Mutating a minibinder against a bacterial archease

The target was a bacterial archease, with the sequence: MAAKRGGGRKAPAPSFSLLPHTSEASVRAHGRTWAELHMNAAKGLMALWGLDAGKAQWNEKVSFQSDTPEDLLVVWLEELVYRLSARGEVWAGGRAVEATGRSLALNASWRALGEGERPAREVKAATYHGLKVERAAGLFSATVILDV

The starting minibinder was: MKEEEIREYLEFIVRQYQSFKFESNEEMRRFVKVRLQDMAQRFGLSFEEALEEFLEALKERRQ

Backbone model:
Amino acid sequence: MAAKRGGGRKAPAPSFSLLPHTSEASVRAHGRTWAELHMNAAKGLMALWGLDAGKAQWNEKVSFQSDTPEDLLVVWLEELVYRLSARGEVWAGGRAVEATGRSLALNASWRALGEGERPAREVKAATYHGLKVERAAGLFSATVILDV
Amino acid sequence: MKEEEIREYLEFIVRQYQSFKFESNEEMRRFVKVRLQDMAQRFGLSFEEALEEFLEALKERRQ
Repeated sequence: MAAKRGGGRKAPAPSFSLLPHTSEASVRAHGRTWAELHMNAAKGLMALWGLDAGKAQWNEKVSFQSDTPEDLLVVWLEELVYRLSARGEVWAGGRAVEATGRSLALNASWRALGEGERPAREVKAATYHGLKVERAAGLFSATVILDV
Repeated sequence: MKEEEIREYLEFIVRQYQSFKFESNEEMRRFVKVRLQDMAQRFGLSFEEALEEFLEALKERRQ
């Protein structure tokens, strides 16, 4: 029996969406908590790359602190970009241990990029263009434009 | 070793900086500031130390 028959939960917030651009790519993420916002943004980036989490091969505790929520979101996504592009490491999931507007800590799982495995799109950087973390009706939202 | 990790991270940031087409000086300064703040936290550096490393790495790549 499906748990979802128009049930009593509040309207589901979409976890992410990918926005088309002629010369750039973007990820729009939502979350009812800071943790959800950051995790959903990372999932959006993974979807842009067309990479599955796969089986985790190791875990690392990672933490970030920034002056603004926008800076924090960029720093987090830049970790994923750095890991993939410079080290051939793919985010394989993880659970936030702490998340506020200025901090994010998680037990992150990682795996090596497989032989012959390539992202569908190269991402050079996360940018600040138009970036604003907004909260409306209990839902955090942000759109990050990526330099591809 | 830590020096190798710092160099690897710097190379990543410098490549981004040199390839990205900034739309304004404000965008450029924020791009650099936030990445250097993160670098400083990663490696136990002051912001000034991270900035010096970044500027030195930029000089080397221009040659």

All structures and binding effects described here were computed, not measured.

The first variant carried F20→H, in a binder loop where phenylalanine rested against target T127 and D147. The prediction was that binding would improve if the binder took on this mutation. Histidine stayed against D147 and added a hydrogen bond to it, and binder F31 gained contact with target A125. A polar ring probably suited the carboxylate better than a hydrocarbon one. This variant became the parent.

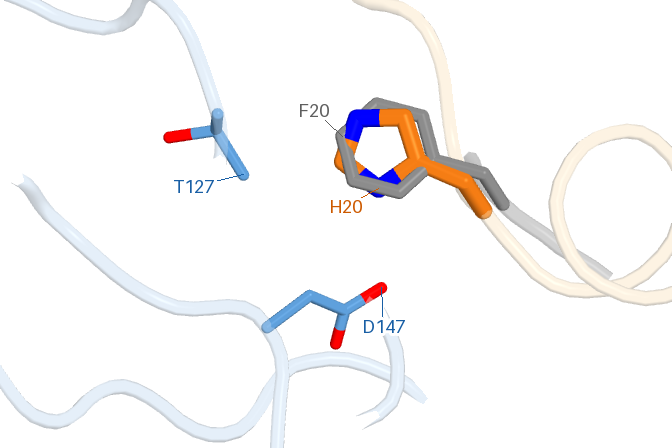
F20→H beside target T127 and D147, with the old side chain gray, the new one orange and target residues blue. Each close-up shows one of several predicted models, with close polar atoms joined by dashes; the description keeps to bonds found in a majority of the models.

R35→K + Q37→N altered binder helix 2. R35 lay against target E78, formed a salt bridge with it and hydrogen-bonded to the backbone of target A126, while Q37 grazed target D67. The variant's predicted binding fell below the parent's. K35 kept only the salt bridge, and N37 made no lasting contact. Lysine may have been unable to span both partners as arginine's broad guanidinium group did, though the mutations were not separated.

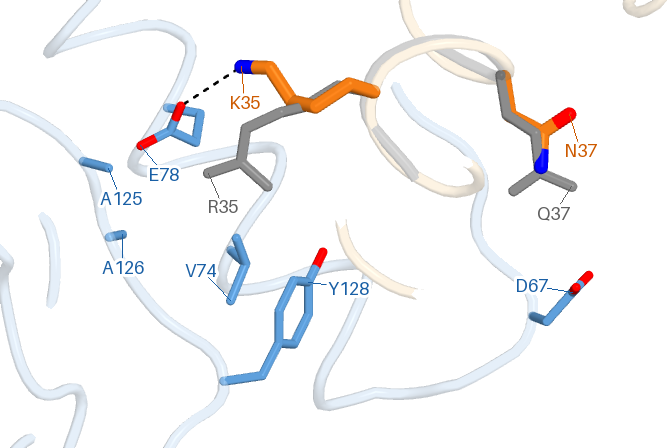
R35→K + Q37→N with target D67, E78 and A126.

F12→R + K21→E changed a helix 1 residue nestled against target V81 and Y82, and a loop residue with no steady contact. The variant was rated as probably a far worse binder. R12 still touched both target residues and added a salt bridge to target E78. That ion pair may not have repaid the cost of placing a charge on a hydrophobic patch, although K21→E could have contributed.

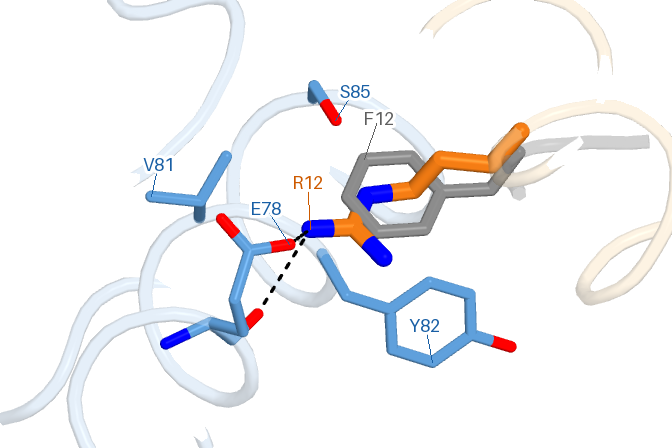
F12→R with target E78, V81 and Y82.

K21→E + R30→K paired the same loop mutation with one in helix 2, where R30 formed a salt bridge with target D71 and leaned on target Y128. With these mutations, the modelled interaction was undermined. K30 kept both contacts and E21 made none, so the contacts did not explain the loss.

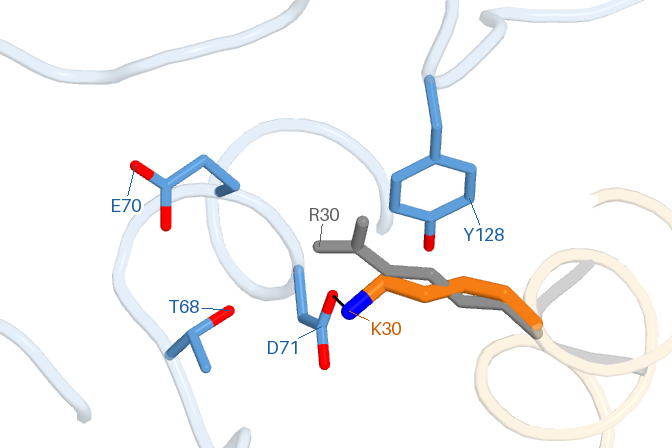
R30→K with target D71 and Y128.

E5→D shortened a helix 1 side chain that only brushed target Y82. Under this mutation, predicted affinity held steady. D5 lightly touched target Y82 and R87, apparently too peripheral to matter, and the parent was retained.

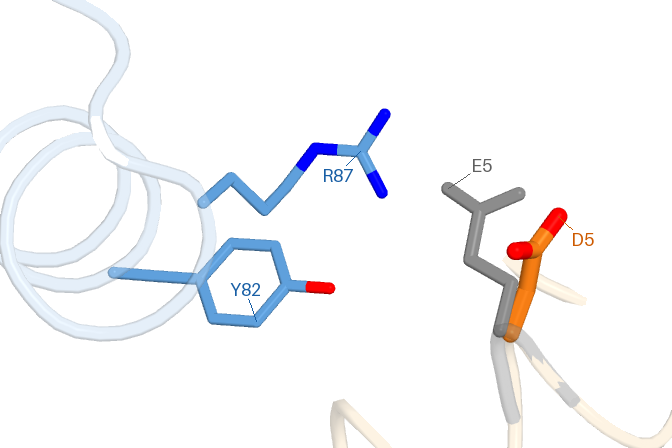
E5→D with target Y82 and R87.

Y9→F + E53→M combined a helix 1 position lying against target Y82 with a helix 3 position that had no steady contact. Adopting the pair was predicted to improve binding. F9 remained against Y82, and M53 stayed off the target. The tyrosine hydroxyl thus seemed dispensable, but the contacts did not reveal which mutation helped. Both were carried into the new parent.

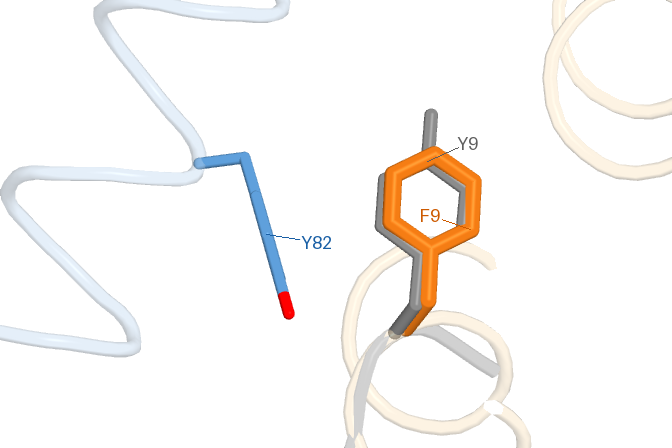
Y9→F with target Y82.

E26→A removed a helix 2 charge that had no regular partner on the target. The variant's computed binding paralleled the parent's. Alanine made no contact either, consistent with a position outside the interface, and the mutation was not kept.

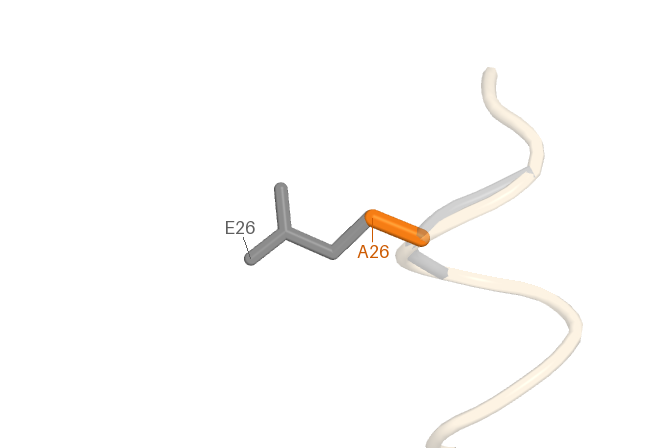
E26→A, with no target residue near enough to be drawn.

H20→L + R30→Y + R35→M replaced the binder residues bonded to target D147, D71, E78 and the A126 backbone. This variant was judged likely to bind far worse. No reliable binding pose emerged, so new contacts could not be assigned. Stripping these polar partners from an acidic surface was a plausible cause, but their individual shares were unknown.

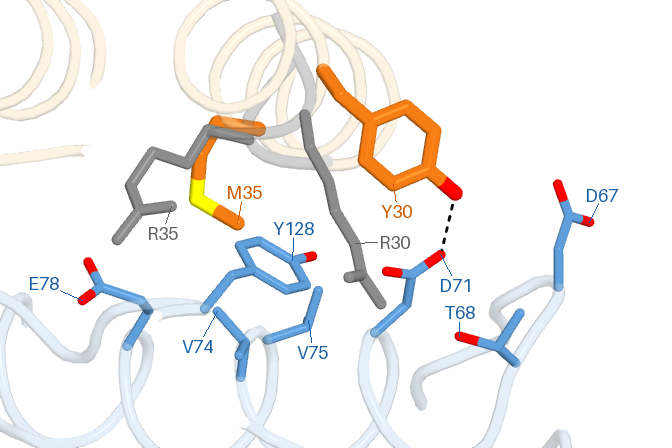
R30→Y + R35→M with target D71, E78 and Y128.

E5→D + M28→Q changed residues in helices 1 and 2, neither of which steadily touched the target in this parent. The pair left the modelled interaction essentially undisturbed. D5 again skimmed target Y82 and R87, and Q28 remained out of contact. Neither mutation was retained.

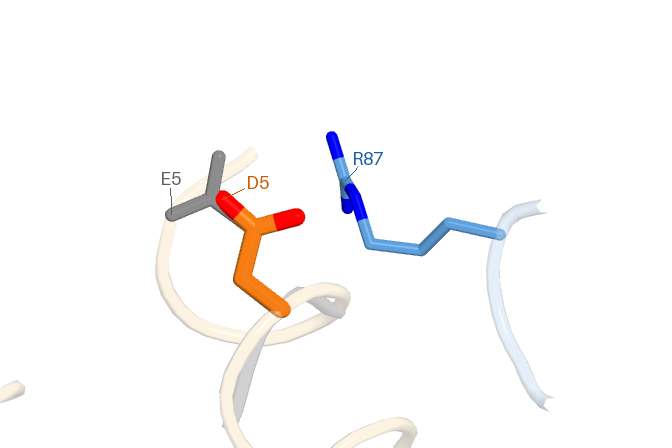
E5→D with target R87.

E8→L + Y17→F fell in helix 1. E8 lay against target Y82, hydrogen-bonded to it and formed a salt bridge with target R87, whereas Y17 had no stable contact. Under these mutations, predicted affinity stayed about level. L8 settled against target A86, and F17 stayed clear. A hydrophobic contact may have offset the lost polar bonds, and the parent was unchanged.

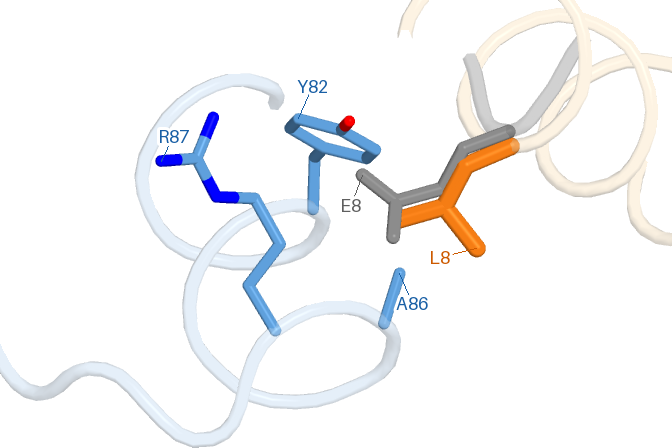
E8→L with target Y82, A86 and R87.

R35→Q + R42→F replaced the helix 2 arginines that engaged target E78 and the A126 backbone, and target E79, respectively. A binder taking on both was predicted to suffer a large loss of binding. The variant could not be placed on the target with confidence. Neither replacement could form a salt bridge, which probably left the neighboring glutamates without countercharges.

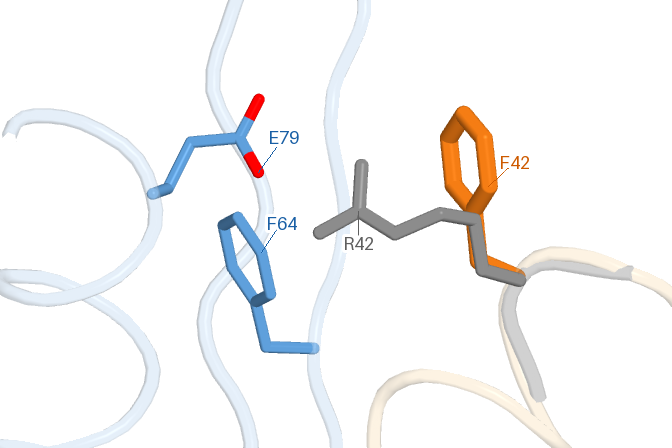
R42→F with target F64 and E79, the variant laid onto the parent's pose.

F12→Y + Q16→D altered helix 1, where F12 covered target V81 and Y82, and Q16 hydrogen-bonded to target E78 and the backbone of target K124. The variant's predicted binding fell far short of the parent's. Y12 kept Y82 but lost V81, while D16 lost the hydrogen bonds and put a negative charge near E78. Binder H20 also lost its hydrogen bond to target D147. Charge repulsion was a likely factor, though the added hydroxyl could also have hurt.

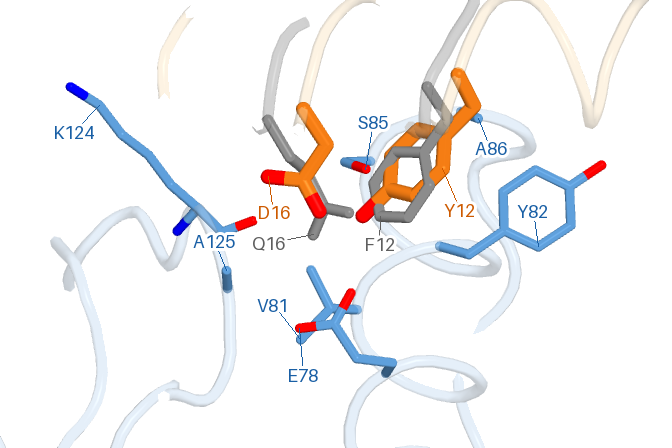
F12→Y + Q16→D with target E78, V81, Y82 and K124.

F31→I changed a helix 2 residue that sat against target A125. The variant was assessed as probably a worse binder. I31 touched target Y128 instead. Binder V34 lost contact with Y128, and binder R35 lost its hydrogen bond to the target A126 backbone. Binder E23, E27 and R30 gained contacts, evidently without compensating. The smaller, branched side chain may have shifted how the helix sat.

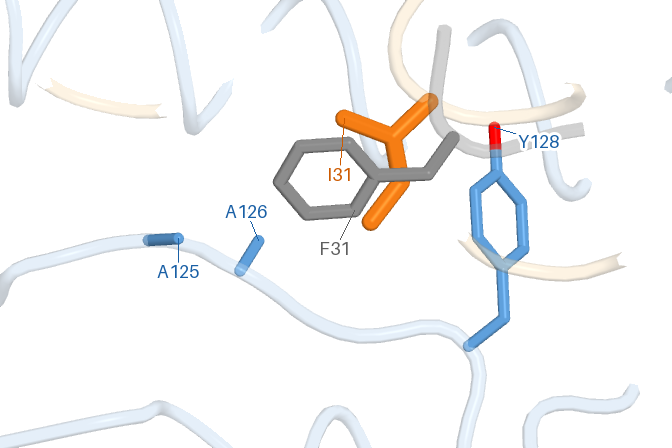
F31→I with target A125, A126 and Y128.

M1→S + E8→L + D38→A changed the noncontacting N-terminal residue, the glutamate bonded to target Y82 and R87, and a helix 2 aspartate lying against target V75. Together, the mutations reinforced the modelled interaction. L8 rested against target A86 and R87, A38 stayed against V75, and S1 made no contact. Binder R42 now lay near the like charges of target R83 and R87. Because E8→L had been neutral alongside Y17→F, a reasonable inference was that D38→A helped by removing a carboxylate from a nonpolar contact amid acidic target residues, although no variant isolated it. All three mutations entered the parent.

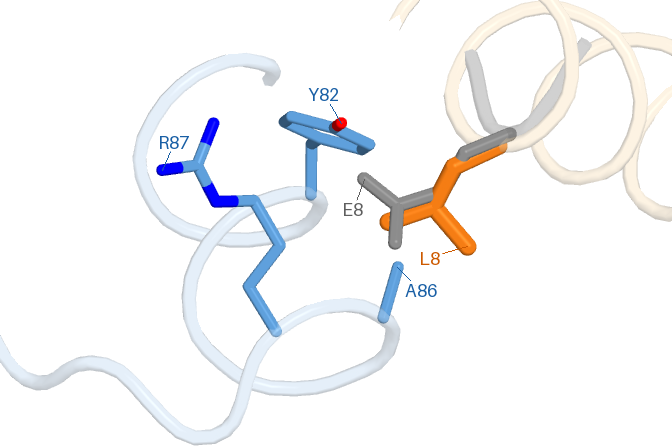
E8→L with target Y82, A86 and R87.

L8→A + K33→V + R42→A trimmed the leucine against target A86 and R87, and the helix 2 residues salt-bridged to target D67 and E79. Under these mutations, predicted affinity dropped sharply. A8 only grazed target Y82, and V33 and A42 had no steady contacts. Relief of the repulsion around binder R42 apparently could not make up for the lost packing and ion pairs.

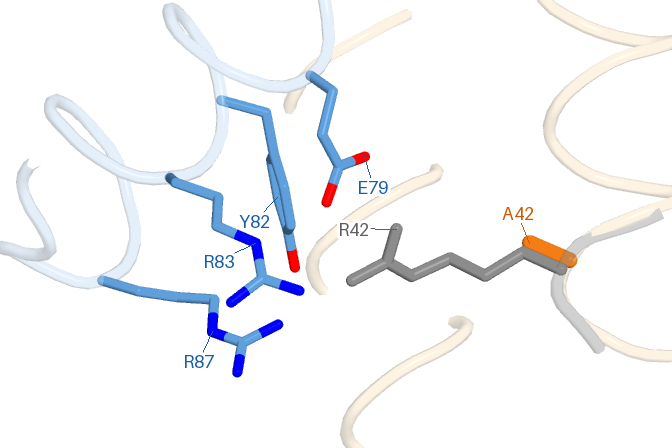
R42→A with target E79, R83 and R87.

R15→D reversed a charge in helix 1 that had no steady target contact. Taking on this mutation was predicted to leave binding about the same. D15 also made no contact, suggesting that this position, unlike its neighbor at 16, lay outside the interface. It was not carried forward.

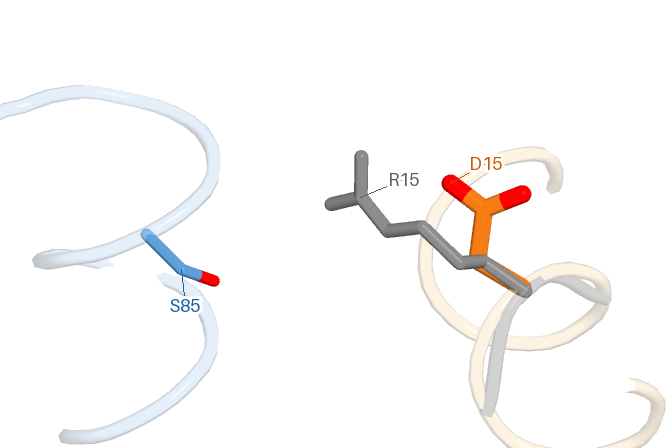
R15→D with target S85.

E5→D + Y17→F + S46→T involved a glutamate that brushed target Y82 and two noncontacting residues, in helix 1 and a loop. The variant's computed binding roughly matched the parent's. D5 now formed a salt bridge with target R87, while F17 and T46 stayed off the target. An ion pair at the rim, where water competes, was probably worth little, and the parent stood.

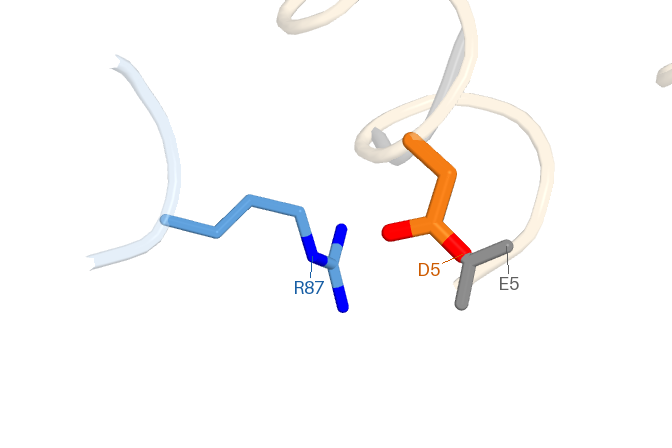
E5→D with target R87.

L8→K + R35→Y + Q41→M replaced the leucine against target A86 and R87, the arginine holding target E78 and A126, and a helix 2 glutamine hydrogen-bonded to the backbone of target Q65. The variant was rated as probably a much poorer binder. K8 scarcely reached target Y82 and A86. Y35 lay against E78 and hydrogen-bonded to it, but lacked the salt bridge and the backbone bond. M41 traded its hydrogen bond for packing along target S63, F64 and Q65, and binder H20 lost target D147. The loss fitted a need for arginine at 35, without ruling out harm from the other mutations.

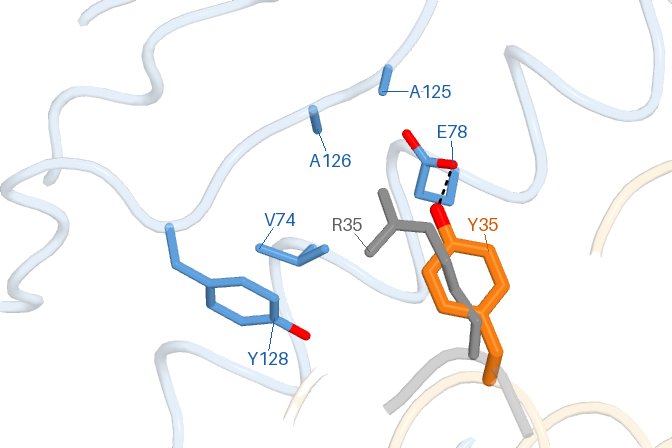
R35→Y with target E78, A125 and A126.

N25→D + K33→R changed helix 2 at a noncontacting position and at the lysine salt-bridged to target D67. These mutations left the predicted interaction largely undisturbed. D25 made no contact, R33 gave up the bridge and only skimmed target D71, and binder L8 lost contact with target R87. The D67 bridge therefore seemed expendable, which pointed toward positions 8 and 42 in the earlier L8→A + K33→V + R42→A result. The parent was kept.

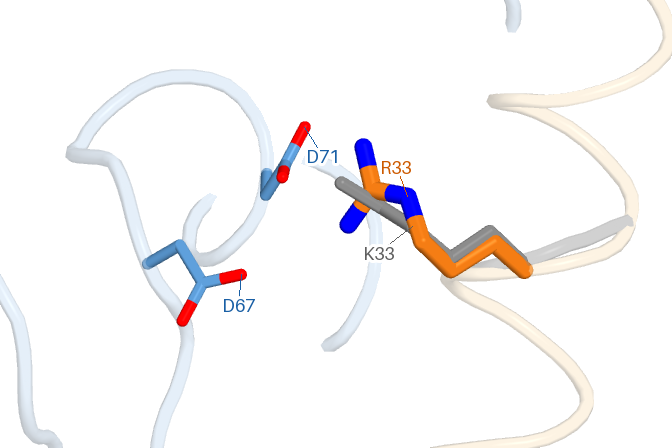
K33→R with target D67 and D71.

The best design overall carried M1→S + E8→L + Y9→F + F20→H + D38→A + E53→M. It was predicted to bind far better than the starting design, with a confidently modelled interface, and its sequence was: SKEEEIRLFLEFIVRQYQSHKFESNEEMRRFVKVRLQAMAQRFGLSFEEALEMFLEALKERRQ

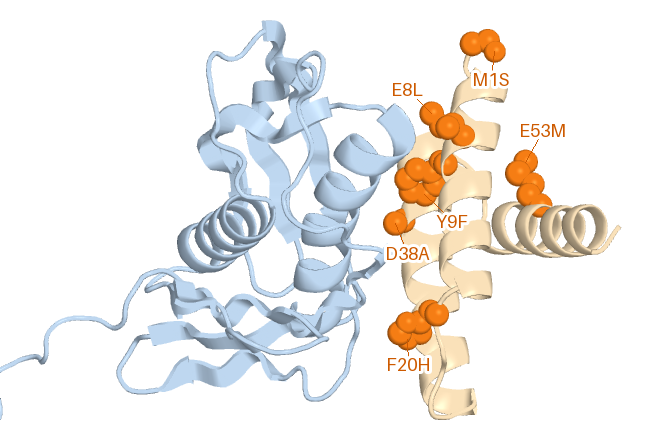
The final complex, with the target pale blue, the binder pale orange and side chains that differ from the start as orange spheres.

The predictions favored a binder that meets this target's acidic residues with positive charges and hydrogen-bond donors. In binder helix 2, that meant R30 for target D71 and Y128, R35 for target E78 and the A126 backbone, and R42 for target E79. Every variant replacing one of these arginines fared worse, even with lysine at 30 or 35, although each carried other mutations too. Binder Q16 supplied hydrogen bonds to target E78 and the K124 backbone, and binder Q41 to the target Q65 backbone. Histidine at binder position 20, facing target D147, was the one gain traced to a single mutation.

The favored nonpolar contacts were binder F9 and F12 over target Y82 and V81, binder F31 against target A125, binder V34 beside target Y128, and a small, uncharged residue at binder position 38 against target V75. Binder position 8 accepted either glutamate or leucine, while positions 5, 15, 17, 25, 26, 28 and 46, and the salt bridge from 33, appeared to matter little.

The predictions argued against giving up the arginines, placing an acid at binder position 16 near target E78, putting a charged or more polar residue at position 12, or exchanging the ring at position 31 for isoleucine. They also suggested that a new salt bridge counts for little at the rim, or when it costs a well-matched hydrophobic contact.